# Side-chain substitutions in an antibody Fv against a methyltransferase DNA-binding domain

The starting design was a 238-residue antibody Fv modelled against a largely helical surface of a Corynebacterium protein containing a methylated-DNA-[protein]-cysteine S-methyltransferase DNA-binding domain. All structures and binding changes described here are computational predictions rather than observations.

Target sequence: MSESPLVKRVLAVVAVIPPGNVTSYGEVAKVAGCGARNVGTVLKRHGAGTAWWRVVRADGTSHDPVRAADYWDREAIAHAGGRVKMHEHGIDTRELQELME

Starting design: VH: EVQLLESGGGLVQPGGSLRLSCAASGFTFSSYYMSWVRQAPGKGLEWVSSITNNGGTTYYADSVKGRFTISRDNSKNTLYLQMNSLRAEDTAVYYCARDGYSGRYYTGVIAVWGQGTTVTVSS VL: QAVLTQPASLSASPGASASLTCTLRSGISIDYNFVYWYQQKPGSPPQYLLRYFSDSYKQQGSGVPSRFSGSKDASANAGILLISGLQSEDEADYYCMILSVTGEVFGGGTKLTVL

In silico complex, binder last:
Amino acid sequence: MSESPLVKRVLAVVAVIPPGNVTSYGEVAKVAGCGARNVGTVLKRHGAGTAWWRVVRADGTSHDPVRAADYWDREAIAHAGGRVKMHEHGIDTRELQELME
Amino acid sequence: EVQLLESGGGLVQPGGSLRLSCAASGFTFSSYYMSWVRQAPGKGLEWVSSITNNGGTTYYADSVKGRFTISRDNSKNTLYLQMNSLRAEDTAVYYCARDGYSGRYYTGVIAVWGQGTTVTVSS
Amino acid sequence: QAVLTQPASLSASPGASASLTCTLRSGISIDYNFVYWYQQKPGSPPQYLLRYFSDSYKQQGSGVPSRFSGSKDASANAGILLISGLQSEDEADYYCMILSVTGEVFGGGTKLTVL
């Protein structure tokens, strides 16, 4: 497919996030070598086909909390009030790098 | 040497119960997610269940949810699978598997497998 | 309706190449998934071979020869395991797998015969 190298990097990082875990737009951006806005744009464009519910804001909130909560429940990702428990389920840049390697 | 050794398989009637055990050695057991994967005679692999390194979260395939319980005792380096309400379709070799490279996440990379223990559910 | 579909068998000659396909069900795109590959020889547990997302994002299992490689055919919605320079020891069952919402989902397996 004629996707840009940036799009491919972001999609690969999102694809490696394990079921039951989440990370932030900022953490994905660090691994992919781009800005958090770039990650958001890629996920918006490719949305339904990706594991978008595993990418949240730094505070654990989602852009679509109603749909995200259904996926979070299926993956046993603890959440309350539209917010993932990041201490339990969050993975950081170093952990993402290890998963990519 | 890293080893996983399953036990507890056997012949059981439909509706019966069995408890499988998997003894782990040669690595820090409490640092890894663990899984059960089964294989029916002449058939392919089917993931059954996984458990986090500290035992805090468990995952189940739809085919076994409500009937099987995965657990672990990190002080004994042992993984368990309690199988209740057994059905003929549960007949398989059950493999104990170490999931991931290390740490607290489920990666899909299963580099260490046990030899398997056979469960036969027959009336 | 299976999530992952693999042909039941494939035969190839020593020294040739074999391409093993793993087709994802409609509604699940190969473009957004790593495809994991496992080898199983008779009487033995499976062994992890590799995973593939793209040429830039792939991982070879420890000790797995470089003649095993992954690729994708996006038009067929399929992952591909390529085995070049086939050896008799490559005769085995091969499983693909993806990570799904409910855990690891394996394909039905392909029996590769080297003759």

The prefixes H: and L: mark the binder's heavy and light chains, and target residues carry no prefix. Numbering is sequential along each chain.

CDR-H3 lay against Pro18, Pro19 and the target's C-terminal region around Glu95 and Leu99. The light chain set the rings of L:Tyr32, L:Phe34, L:Phe53 and L:Tyr57 along the helix bearing Leu11, Ala12 and Ala15, while CDR-L3 reached Trp53 and Tyr71. Each variant was compared with the parent sequence, meaning the best design up to that point.

## 1. H:Y105R and L:Y57E

Together, H:Y105R and L:Y57E were predicted to impair binding severely, and neither was kept. H:Tyr105 had rested against Pro18, Glu95 and Leu99 and hydrogen-bonded to Glu98, while L:Tyr57 had touched Arg9, Ala12 and Met100. With charged groups replacing both rings, the Fv could not be placed reliably.

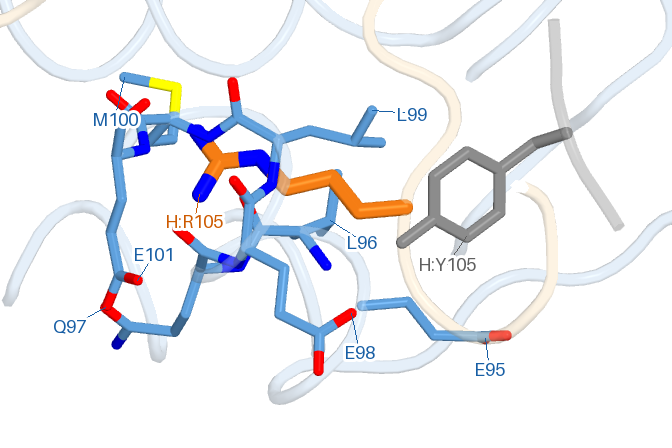
H:Y105R is overlaid on the parent pose near Glu95, Glu98 and Leu99, with the old side chain gray, the new one orange and target residues blue. Dashes in these pictures mark polar contacts in a single prediction; the text goes by what most predictions agree on, which may be fewer bonds.

## 2. L:Y57E

L:Y57E alone was also expected to hurt greatly and was discarded. Glutamate could in principle pair with Arg9, but no dependable binding geometry emerged. It probably made a poor replacement for a ring covering the nonpolar Ala12 and Met100.

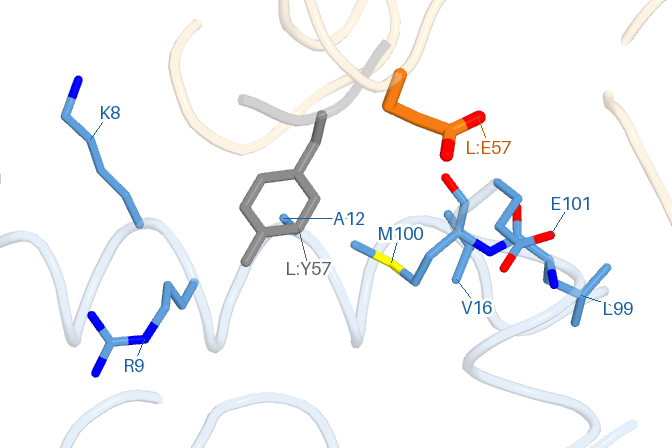
L:Y57E is shown beside Arg9, Ala12 and Met100.

## 3. H:R104Q and L:Y32T

With H:R104Q and L:Y32T, the modelled interface deteriorated sharply, so the parent sequence stood. H:Arg104 had formed a salt bridge with Glu95 and a hydrogen bond to the Gly90 backbone. L:Tyr32 had lain against Leu11, His46, Gly49 and Thr50, hydrogen-bonding to His46. The new contacts were uncertain, and losing the charge, the ring or both could have been responsible.

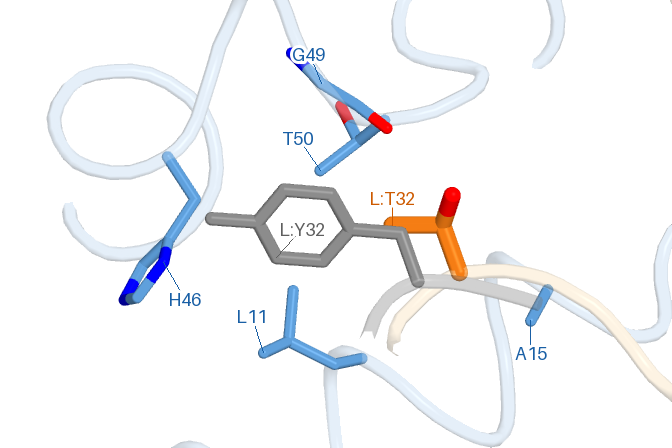
L:Y32T is superimposed on the parent pose near Leu11, His46 and Thr50.

## 4. L:R51Y

The framework substitution L:R51Y was predicted to destabilize the complex strongly and was dropped. Arginine had donated a hydrogen bond to the Leu99 backbone. A rigid tyrosine may have been unable to reproduce it, although no trustworthy structure was available to check.

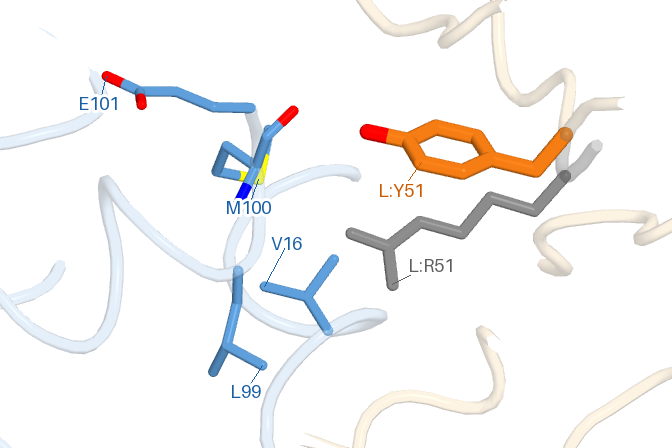
L:R51Y appears with Val16, Leu99 and Glu101.

## 5. L:V101Y

L:V101Y was predicted to be highly damaging and was not retained. In CDR-L3, valine had fitted against Trp53, Tyr71 and Arg74. The variant had no well-defined placement, possibly because the much larger ring crowded these residues.

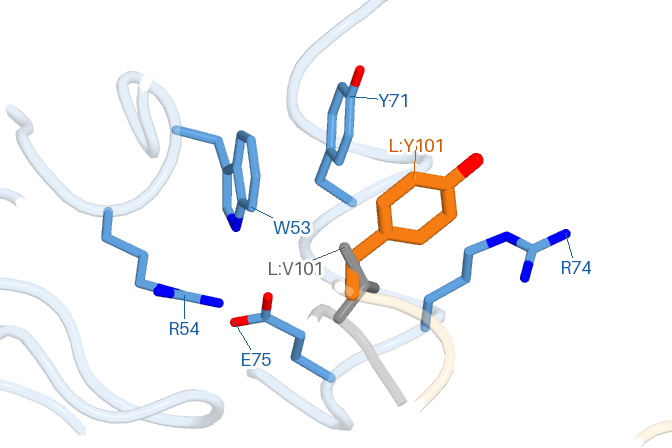
L:V101Y is drawn among Trp53, Tyr71 and Arg74.

## 6. L:F53L

A large predicted loss of binding ruled out L:F53L. The CDR-L2 phenylalanine had covered Leu11, Ala12 and Ala15, whereas leucine's contacts could not be assigned. Small alanines leave a shallow helix face, which may suit a flat ring better than a branched chain.

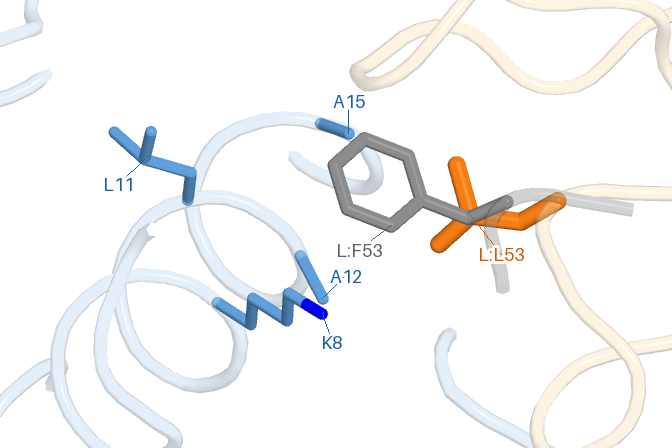
L:F53L is shown with Leu11, Ala12 and Ala15.

## 7. L:Y57L

L:Y57L was expected to hurt badly, leaving the parent sequence unchanged. Leucine offered a nonpolar surface for tyrosine's former neighbours Arg9, Ala12 and Met100, yet gave no convincing complex. Taken with variant 2, this suggested a need for the ring's reach or shape.

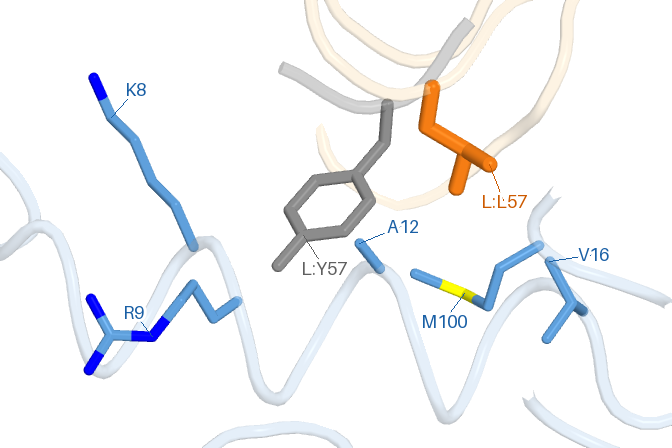
L:Y57L appears next to Arg9, Ala12 and Met100.

## 8. H:T107N and L:Y32T

Combining H:T107N with L:Y32T was predicted to destabilize the complex greatly, and both were set aside. H:Thr107 had touched Leu99, but neither new side chain could be located with confidence. The recurrence of L:Y32T pointed toward the lost ring at His46, without excluding harm from the asparagine.

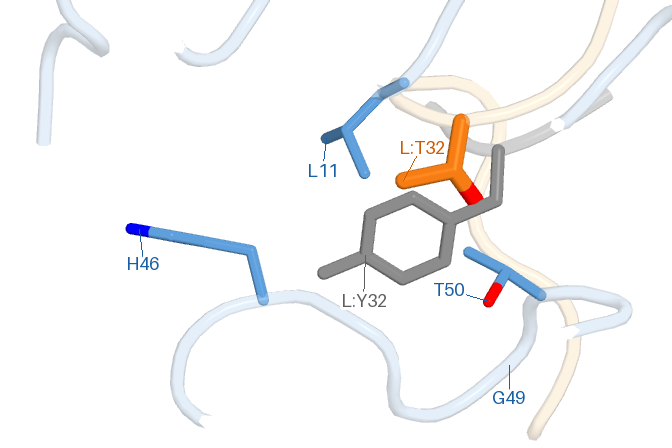
L:Y32T is drawn with Leu11, His46, Gly49 and Thr50.

## 9. H:Y106M and L:Y32I

The modelled interface deteriorated severely with H:Y106M and L:Y32I, so neither was carried forward. H:Tyr106 had leaned on Pro19, and isoleucine could not replace the hydrogen bond from L:Tyr32 to His46. The resulting arrangement was uncertain, and the two effects could not be separated.

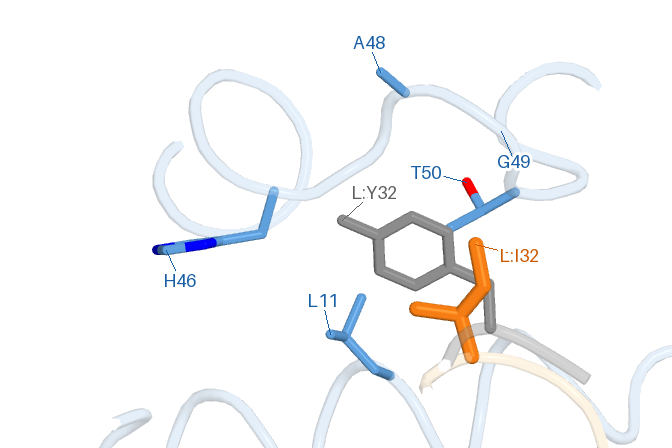
L:Y32I is shown near Leu11, His46 and Thr50.

## 10. H:R104G and H:Y105R

H:R104G with H:Y105R was predicted to be very damaging and was rejected. The pair effectively moved arginine one position along CDR-H3, removing both the original partner of Glu95 and the ring against Pro18 and Leu99. No reliable binding mode remained, and glycine may also have loosened the loop.

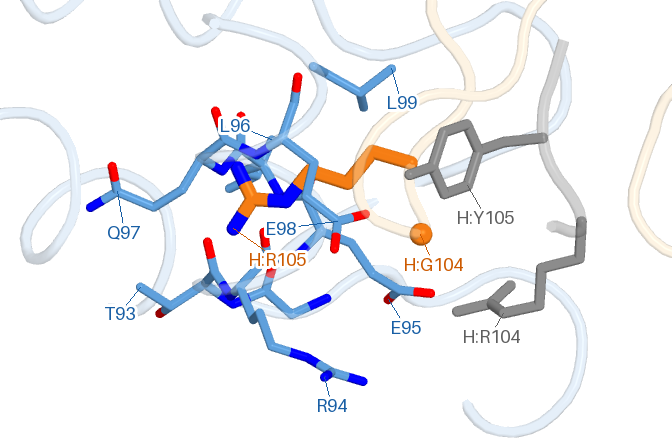
H:R104G and H:Y105R are laid onto the parent pose near Glu95, Glu98 and Leu99.

## 11. L:F53V

L:F53V was predicted to impair binding greatly, so phenylalanine stayed. Like leucine, valine left the Fv's position unresolved. Hydrophobic character alone seemed insufficient to cover Leu11, Ala12 and Ala15.

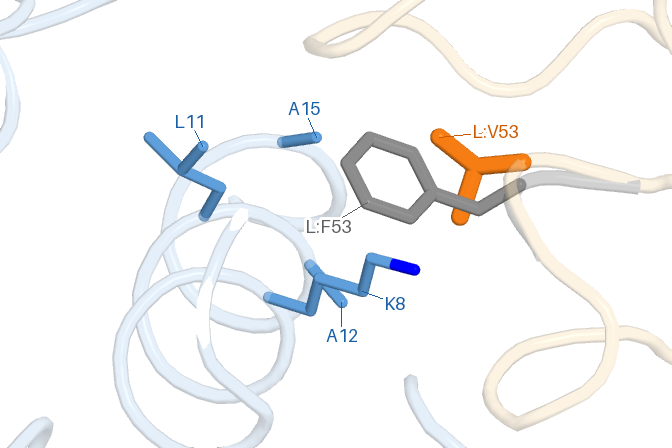
L:F53V is overlaid on the parent pose beside Leu11, Ala12 and Ala15.

## 12. L:V101L

L:V101L was expected to hurt substantially and was discarded. Leucine adds just one carbon and shifts the branch point, yet its contacts could not be established. Together with variant 5, this suggested little spare room beside Trp53, Tyr71 and Arg74.

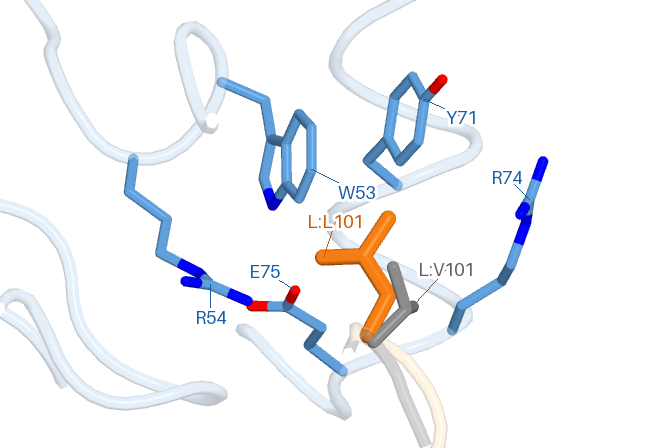
L:V101L is superimposed on the parent pose among Trp53, Tyr71 and Arg74.

## 13. L:Y32N

L:Y32N was predicted to destabilize the complex severely and was not adopted. No credible docking geometry was found, and here the position had been changed alone. Asparagine can form hydrogen bonds but was probably too small to bridge Leu11, His46, Gly49 and Thr50 as tyrosine had.

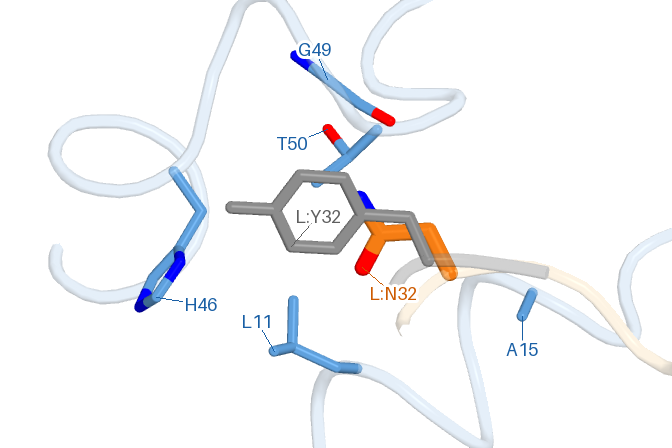
L:Y32N is laid onto the parent pose near Leu11, His46 and Thr50.

## 14. H:Y105M

With H:Y105M, the modelled interface deteriorated greatly, and the parent sequence was retained. Methionine could not be placed with any certainty. Its flexible chain may have been a poor substitute for a rigid ring against Pro18, Glu95 and Leu99.

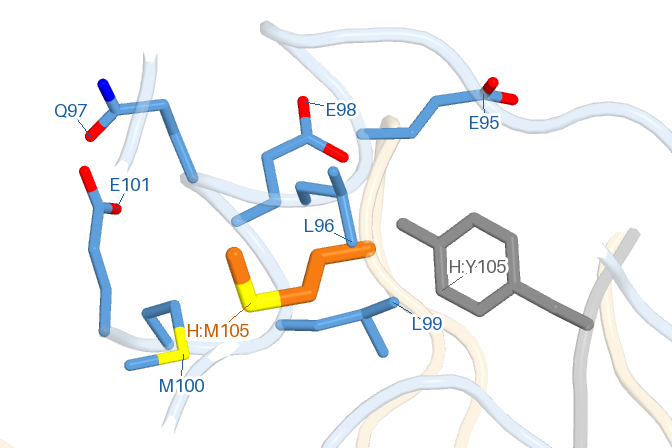
H:Y105M is overlaid on the parent pose near Glu95, Glu98 and Leu99.

## 15. H:Y33V and H:Y105F

H:Y33V and H:Y105F together were predicted to improve binding, and this variant became the parent sequence. H:Phe105 lost the hydrogen bond to Glu98 but kept the contacts with Pro18, Glu95 and Leu99 and gained Ile91, suggesting that the ring mattered more than its hydroxyl. Neither H:Tyr33 nor H:Val33 touched the target consistently. An indirect effect from that CDR-H1 position remained possible, so neither substitution could take sole credit.

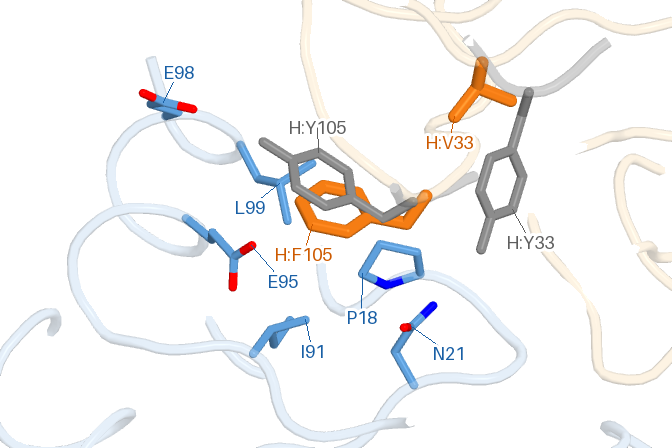
H:Y105F and H:Y33V are shown with Pro18, Ile91, Glu95 and Leu99.

## 16. H:Y106I

H:Y106I was predicted to be advantageous and was kept. Tyrosine had rested against Pro19, whereas isoleucine only grazed Pro18 and Pro19. These lighter contacts did not explain the gain.

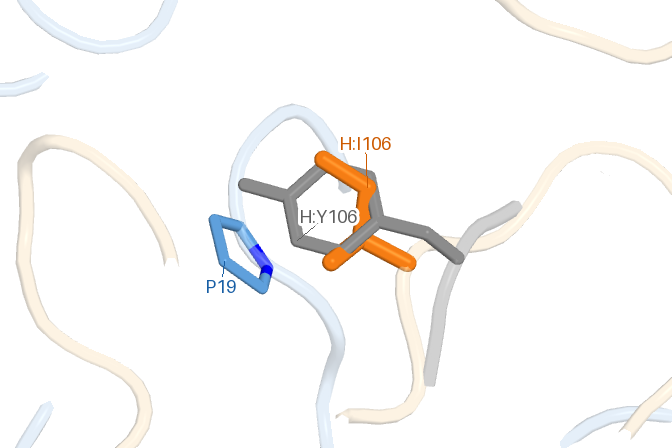
H:Y106I is drawn beside Pro19.

## The resulting design and the target's preferences

Variant 16, carrying H:Y33V, H:Y105F and H:Y106I, was the best design overall and was predicted to bind far better than the starting Fv.

Final design: VH: EVQLLESGGGLVQPGGSLRLSCAASGFTFSSYVMSWVRQAPGKGLEWVSSITNNGGTTYYADSVKGRFTISRDNSKNTLYLQMNSLRAEDTAVYYCARDGYSGRFITGVIAVWGQGTTVTVSS VL: QAVLTQPASLSASPGASASLTCTLRSGISIDYNFVYWYQQKPGSPPQYLLRYFSDSYKQQGSGVPSRFSGSKDASANAGILLISGLQSEDEADYYCMILSVTGEVFGGGTKLTVL

Its interface was modelled with confidence. H:Phe105 also reached Asn21, and several unchanged residues had new partners: H:Tyr101 met Glu98 and Leu99, L:Gln59 hydrogen-bonded to the Glu101 backbone, L:Val101 added Glu75, and H:Tyr59 touched Gly20 instead of Glu75.

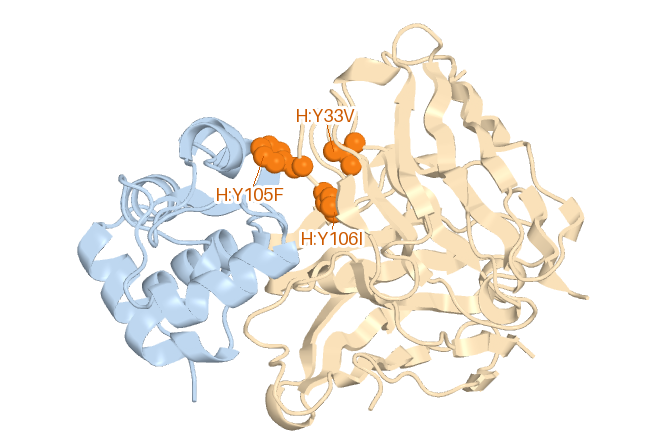
The whole final complex is shown with the target pale blue, the binder pale orange and the side chains that differ from the start as orange spheres.

The predictions favored aromatic side chains along the target's N-terminal helix: L:Tyr32 between Leu11 and His46, L:Phe53 over Ala12 and Ala15, and L:Tyr57 beside Arg9 and Met100. Every nonaromatic replacement tried alone at these positions was predicted to be highly damaging. They also favored the long hydrogen-bond donor L:Arg51 over tyrosine at the Leu99 backbone, and the compact L:Val101 over larger residues beside Trp53.

In CDR-H3, the preferred design placed a nonpolar ring, H:Phe105, against Pro18, Ile91 and Leu99, followed by the aliphatic H:Ile106. It retained the positive charge of H:Arg104 at Glu95, although that residue was never changed alone. Overall, the predictions favored preserving rings that spanned several target residues and avoiding their replacement with charged, short or flexible side chains, even hydrophobic ones.